Substitutions in a minibinder against an Erythrobacter Tdi1 domain protein

The target is the T6SS immunity protein Tdi1 C-terminal domain-containing protein from Erythrobacter.

Target sequence: MSLVEAVNEGWGWTGLTAKRVVAQSPMGHLVVSDADGGFFYVDPDGMAIIALGTEAEAQAHLASDEAKELWSGGALVEEAKRRFGEPPAGSVFTIKPHAMIEGRYEPENLCLMSLVELIRFTGDIAQQIKDLPDGSQIQLKVTD

Starting binder sequence: VTAEKRRLPPLPGSPYFTREIEPYRDADGELRERLVFTASLRESRSAELLEALIDGGGLRRDERGDLILRATLDRFADRRRR

The predicted pose of the binder on its target:
Amino acid sequence: MSLVEAVNEGWGWTGLTAKRVVAQSPMGHLVVSDADGGFFYVDPDGMAIIALGTEAEAQAHLASDEAKELWSGGALVEEAKRRFGEPPAGSVFTIKPHAMIEGRYEPENLCLMSLVELIRFTGDIAQQIKDLPDGSQIQLKVTD
Amino acid sequence: VTAEKRRLPPLPGSPYFTREIEPYRDADGELRERLVFTASLRESRSAELLEALIDGGGLRRDERGDLILRATLDRFADRRRR
């Protein structure tokens, strides 16, 4: 499955029809273009999509200090590289458990994950929780 | 509110989980409900993703022996941890 296909499968419920992945961070943040020439930030950590506007506006966002911290990897990604090396093709760094379910951005929580699976899974969860307020009680259950 | 578990219809395009409303009694004995997402270990892809997302000591066994994690939803936790 291509990364564009993963974005459309996991996040298409938002109305996004991704045409091309333009940028990728070491932790699986994406910038994508849609069929209408708009640019979107896909955030698996925040389980959200953010409209960036035109190509020029998306490039300005990526050049911002906030995005540079995220995309340069910061101290956490540098530690992940020390522990795991460069991620294999198709893999990214993430934390376990997910921040939304009380995960912490700490070195001992680092792991590698398939980017396609991260994007599909976080899109599915984002769809399922979209109408829940923060503070809601949820349960994940694993059977068999 | 009823004391019976209810299965919700699946979301279109959601292959990873089933959804249920599960009743429980809180510490004061009041009947409450929670939204439960359930994945099967027989789907190895789902088990690996669940382990990556919930590993770190949050899992426990319920009365039926199933592994569970209960959490309070917080969508902005990642932005508070710079």

Every structure here is computed, and every binding outcome is inferred from those models rather than measured.

Given L69→R/F76→S, predicted binding of the starting binder rises. Binder position 69, in strand 5, keeps its backbone hydrogen bond with target L140, while its side chain shifts from target I101 to P97. Binder loop position 76 only grazes target D134 before and after. Both substitutions may put polar groups where water can reach them, but neither can be credited alone. This mutant becomes the template, the best design so far, on which the next is built and against which it is judged.

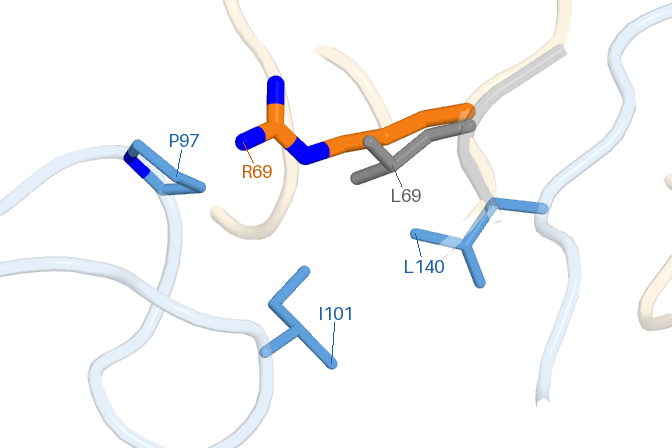
Binder L69→R, with the old side chain in gray, the new one in orange, and target P97, I101 and L140 in blue. Dashes in these pictures mark polar contacts in a single prediction; the description keeps to bonds found in a majority of the models.

Introduced into the template, L41→R is a neutral change for predicted binding. In this binder loop, arginine keeps the packing on target V142 and the backbone bond with T143. It gains a salt bridge to target D144 but loses leucine's packing on T143 and D144, apparently an even trade. The template stays.

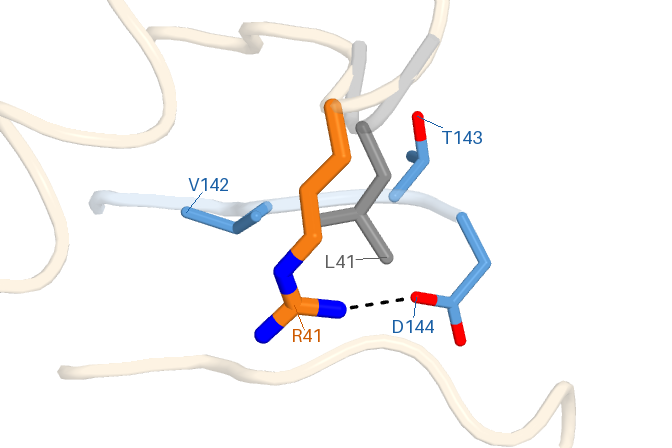
Binder L41→R beside target V142, T143 and D144.

As I read the prediction, Y24→S is a non-event for binding. The tyrosine in binder strand 2 rests against target Q137, which serine hardly reaches. That contact seems to matter little, and the template keeps Y24.

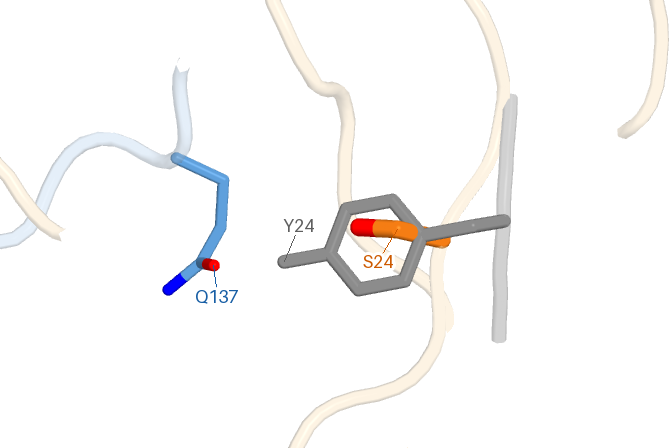
Binder Y24→S with target Q137.

Against the target, the E51→Q mutant is predicted to perform on par with the template. The glutamate in binder helix 1 only brushes target K96, so removing its charge probably costs little. Glutamine settles against target V142 without evident benefit and is not retained.

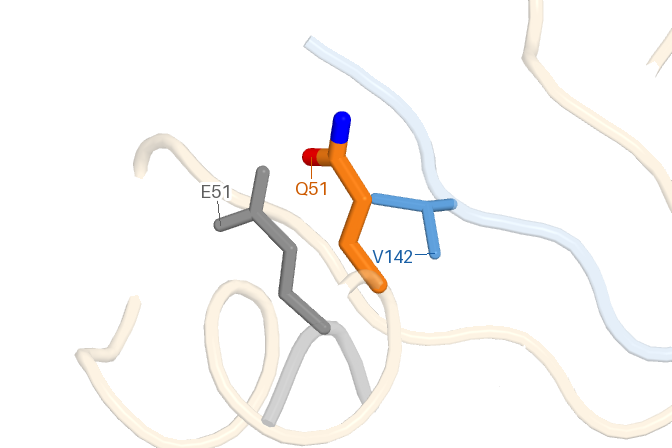
Binder E51→Q near target V142.

With E22→L/A71→L, modelled binding stays level. Binder position 22, in strand 2, loses a marginal contact with target Q139. In strand 5, L71 keeps alanine's contacts with target I101, E102 and I138 and also reaches L140. There appears to be room for a larger nonpolar side chain, but neither substitution is carried forward.

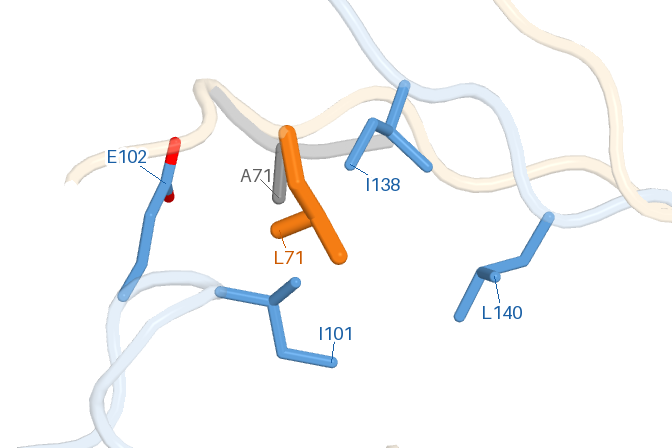
Binder A71→L among target I101, E102, I138 and L140.

Placed in the template, R75→K is computed to be neutral for binding. This binder loop arginine lies against target M100, hydrogen bonds to the backbone of I129 and L132, and forms a salt bridge with D134. Lysine gives up the bridge but keeps those hydrogen bonds and also reaches the backbone of target K130. Either long cation seems able to satisfy the backbone carbonyls here, and R75 stays.

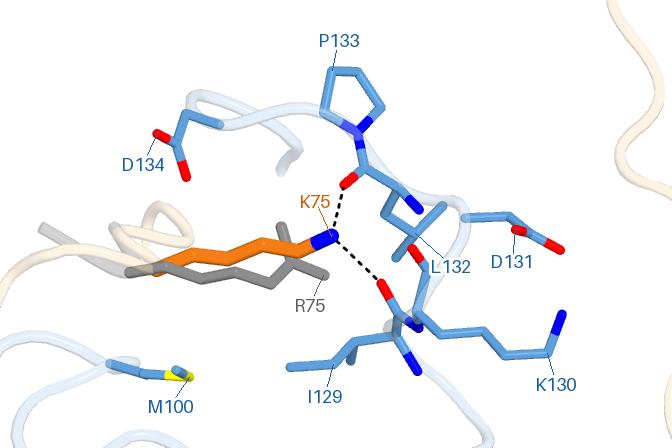
Binder R75→K with target M100 and the stretch from I129 to D134.

The way I see it, V36→Q/F37→H is a predicted loss for binding. Both lie in binder strand 3, whose backbone remains paired with target Q139 and K141. Glutamine adds a hydrogen bond to target Q139 and histidine adds another to Q128, but phenylalanine's packing on target I129 disappears. A polar ring may suit this nonpolar patch poorly, although the pair does not isolate that effect. The mutant is set aside.

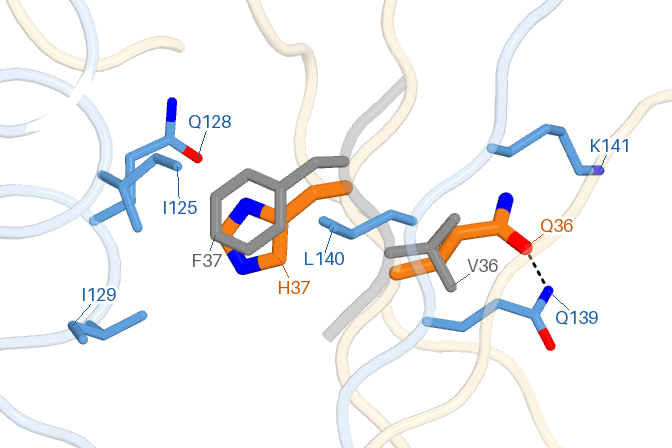
Binder V36→Q/F37→H with target I125, Q128, I129, Q139, L140 and K141.

The F37→S/L49→N mutant is expected to perform worse than the template. Binder S37 hydrogen bonds to target Q128 but no longer packs against Q128, I129 or L140. In binder helix 1, N49 hydrogen bonds to target E117 and loses touch with F121. Each exchanges nonpolar contact for a bond that water could also supply, a likely reason for the decline, and neither is kept.

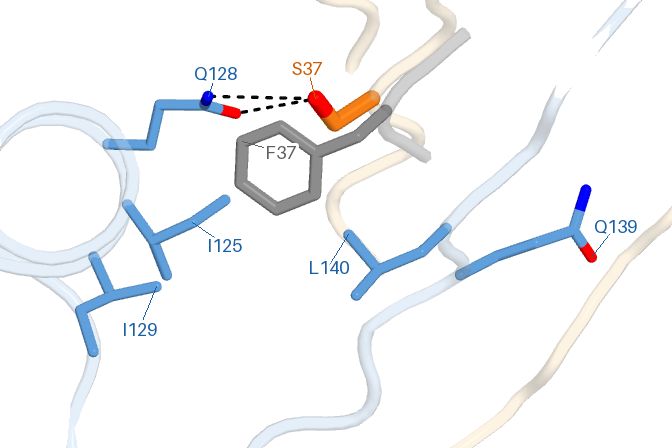
Binder F37→S facing target I125, Q128, I129, Q139 and L140.

Given V36→N, predicted binding holds steady. This binder strand 3 side chain still meets target Q139 but lets go of K141. Tolerance of an amide here suggests that histidine was the more costly part of V36→Q/F37→H. The template is unchanged.

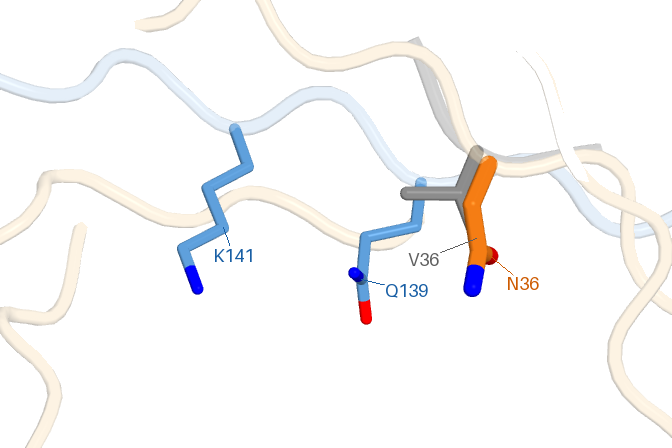
Binder V36→N beside target Q139 and K141.

Introduced at the binder's C-terminus, R82→N is a neutral change for modelled binding. Arginine has a hydrogen bond to target H29, a salt bridge with D45 and packing on L70, whereas asparagine makes no lasting contact. Interactions at a presumably mobile chain end may be worth less than they look. R82 remains.

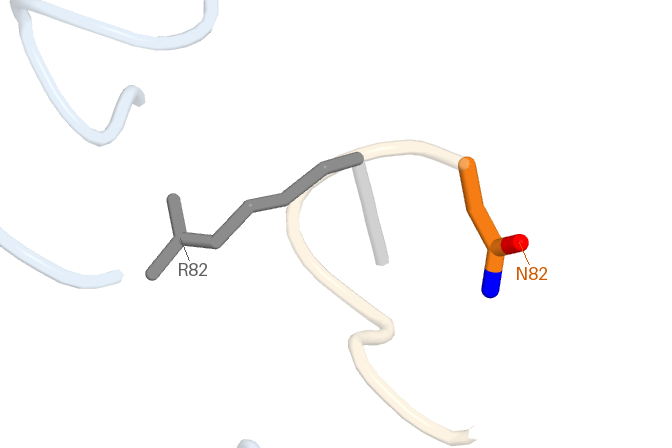
Binder R82→N, with the old binder laid onto the new pose and no target residue near enough to draw.

On my reading of the models, F37→L is a gain for binding. Leucine preserves the backbone pairing of binder strand 3 and the packing on target Q128 and L140, though not on I129. Losing target I129 therefore cannot by itself explain the histidine and serine mutants, and nonpolar character may matter more than size. The contacts do not show why leucine beats phenylalanine. This mutant is the new template.

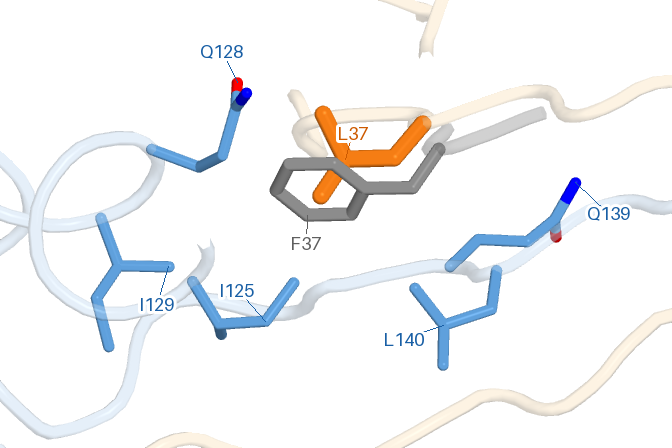
Binder F37→L with target I125, Q128, I129, Q139 and L140.

Against the target, the L53→F/I68→V mutant is predicted to outperform the template. In binder helix 1, L53 offers only a backbone hydrogen bond with target H98. Phenylalanine keeps it and nestles among target H98, M100, I101, F121 and L140. In binder strand 5, V68 touches target Q139 and K141 just as isoleucine does. Filling the largely hydrophobic pocket is the likelier cause, but the substitutions are not tested separately. Both enter the template.

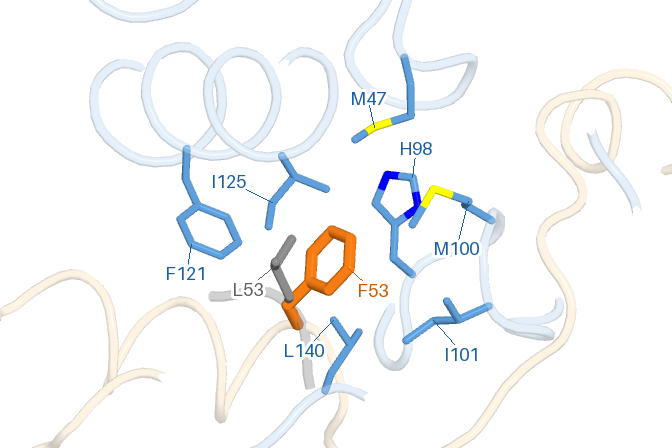
Binder L53→F among target M47, H98, M100, I101, F121, I125 and L140.

With E33→F/A39→L, computed binding drops. Both sit in binder strand 3, where position 33 still only skims target Q137 and position 39 keeps its backbone bonds with K141 and T143. Elsewhere, binder L50 loses its packing on target F121 and L140, so the added bulk may disturb the seating of helix 1. The template stands.

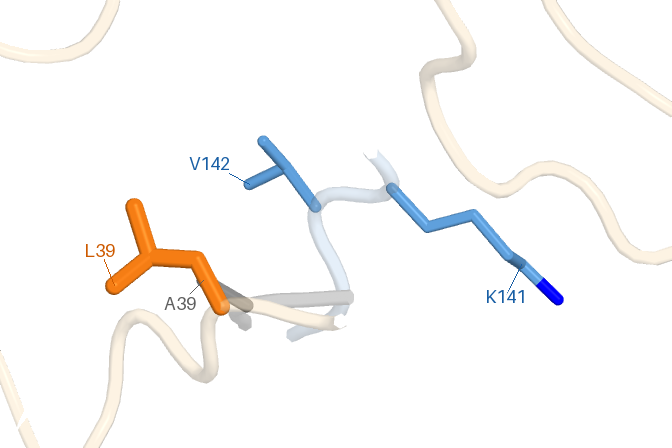
Binder A39→L next to target K141 and V142.

Introduced into the template, L11→A/V36→I is a setback for predicted binding. The binder loop leucine lies across target Q127 and Q128, while alanine reaches only Q127. Binder I36, although larger than valine, loses target K141 and scarcely meets Q139. Thinner packing at either site could be responsible, and the pair is dropped.

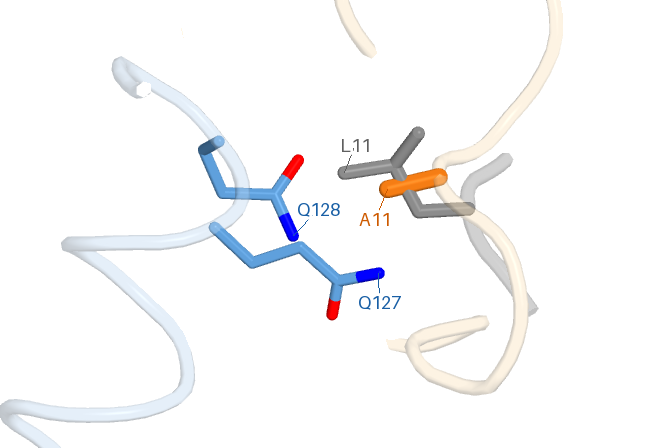
Binder L11→A beside target Q127 and Q128.

As I see the prediction, A71→E is a large loss for binding. Glutamate in binder strand 5 keeps the packing on target I101 and the backbone bond with I138, but brings a negative charge close to target E102. Nearby, binder D74 loses its backbone bond with target M100, and binder A77 parts from target A99. Since leucine was tolerated here in an earlier pair, charge repulsion is a more plausible cause than size. A71 stays.

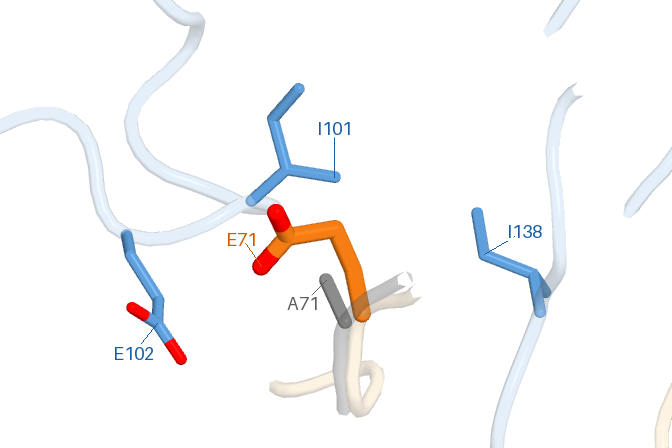
Binder A71→E with target I101, E102 and I138.

The A39→F mutant performs worse than the template in the models. The backbone bonds with target K141 and T143 persist, but the ring gains no packing on the target. As with leucine at this position, binder L50 comes away from target L140 and binder E51 from target V142. The recurrence suggests that position 39 must be small for helix 1 to sit closely, and alanine is kept.

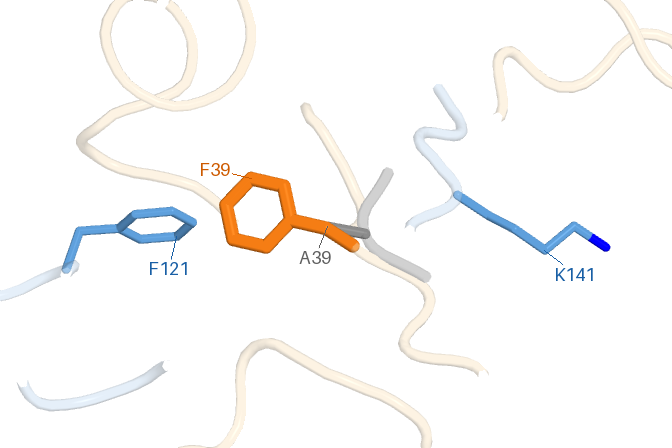
Binder A39→F with target F121 and K141.

Given L73→M, expected binding stays level. In binder strand 5, either side chain lies against target M100, I129 and L132, with backbone bonds to G135 and S136. Methionine exchanges packing on target I138 for S136. The site seems to accept either of these similarly sized nonpolar residues, and L73 remains.

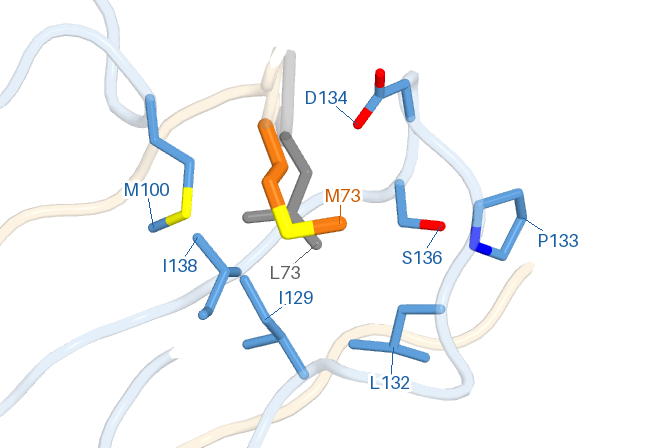
Binder L73→M among target M100, I129, L132, S136 and I138.

Placed in the template, S40→N/R45→M is a setback for computed binding. Binder position 40, in strand 3, has only glancing contact with target T143 and D144 either way. In binder helix 1, methionine cannot replace arginine's salt bridge with target E117. That is the most direct explanation, though binder L50 also loses target L140 and the asparagine may contribute. Neither substitution is adopted.

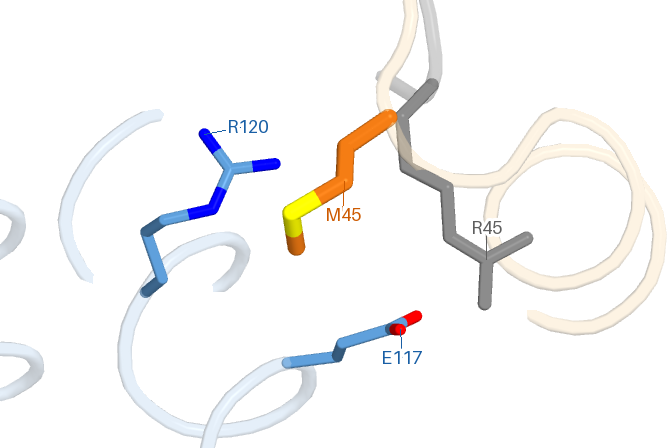
Binder R45→M near target E117 and R120.

The way I read it, L41→R on the present template is a predicted gain for binding. Arginine again keeps the contacts with target V142 and T143 and forms a salt bridge with D144, but this time it also preserves the packing on D144. Binder D55 gains contact with target K96, and binder L67 with target V142. The bridge now seems to come at no cost in this residue's packing, which may be why a previously neutral substitution helps in a different background. It is carried forward.

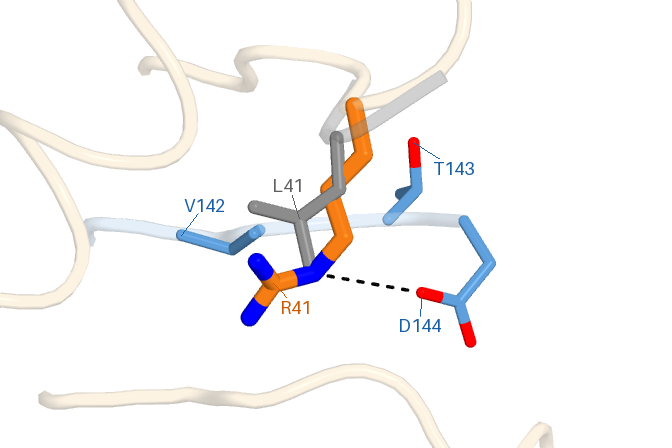
Binder L41→R with target V142, T143 and D144.

The best design overall carries F37→L/L41→R/L53→F/I68→V/L69→R/F76→S. It is predicted to bind far better than the start, and its interface is modelled with confidence.

Final binder sequence: VTAEKRRLPPLPGSPYFTREIEPYRDADGELRERLVLTASRRESRSAELLEAFIDGGGLRRDERGDLVRRATLDRSADRRRR

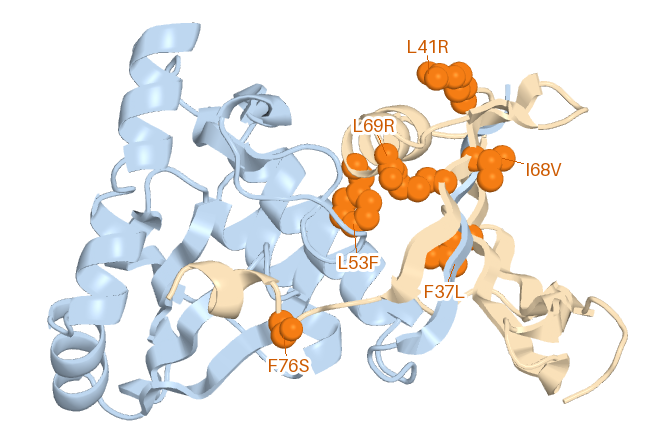
The whole final complex, with the target in pale blue, the binder in pale orange and the side chains that differ from the start as orange spheres.

The predictions favor a binder that pairs its backbone with the target's C-terminal stretch, G135 to T143, from both sides, using binder positions 35, 37, 39 and 41 on one side and 67, 69, 71 and 73 on the other. Around that frame they favor nonpolar side chains: leucine at binder 37 against target Q128 and L140, phenylalanine at binder 53 (introduced together with V68) in the pocket lined by target M100, I101 and F121, and leucine or methionine at binder 73. Binder L11, L49 and L50 also appear worth keeping, though the evidence is indirect.

Positive charge is favored beside the target's acidic residues, with arginine at binder 41 for target D144, depending on the background, and probably at binder 45 for target E117. Arginine or lysine serves at binder 75, while binder positions 24, 51 and 82 tolerate the substitutions tried. The models argue against bulk at binder 39, against trading nonpolar packing for polar groups around binder 37 and 49, and most strongly against a negative charge at binder 71, next to target E102.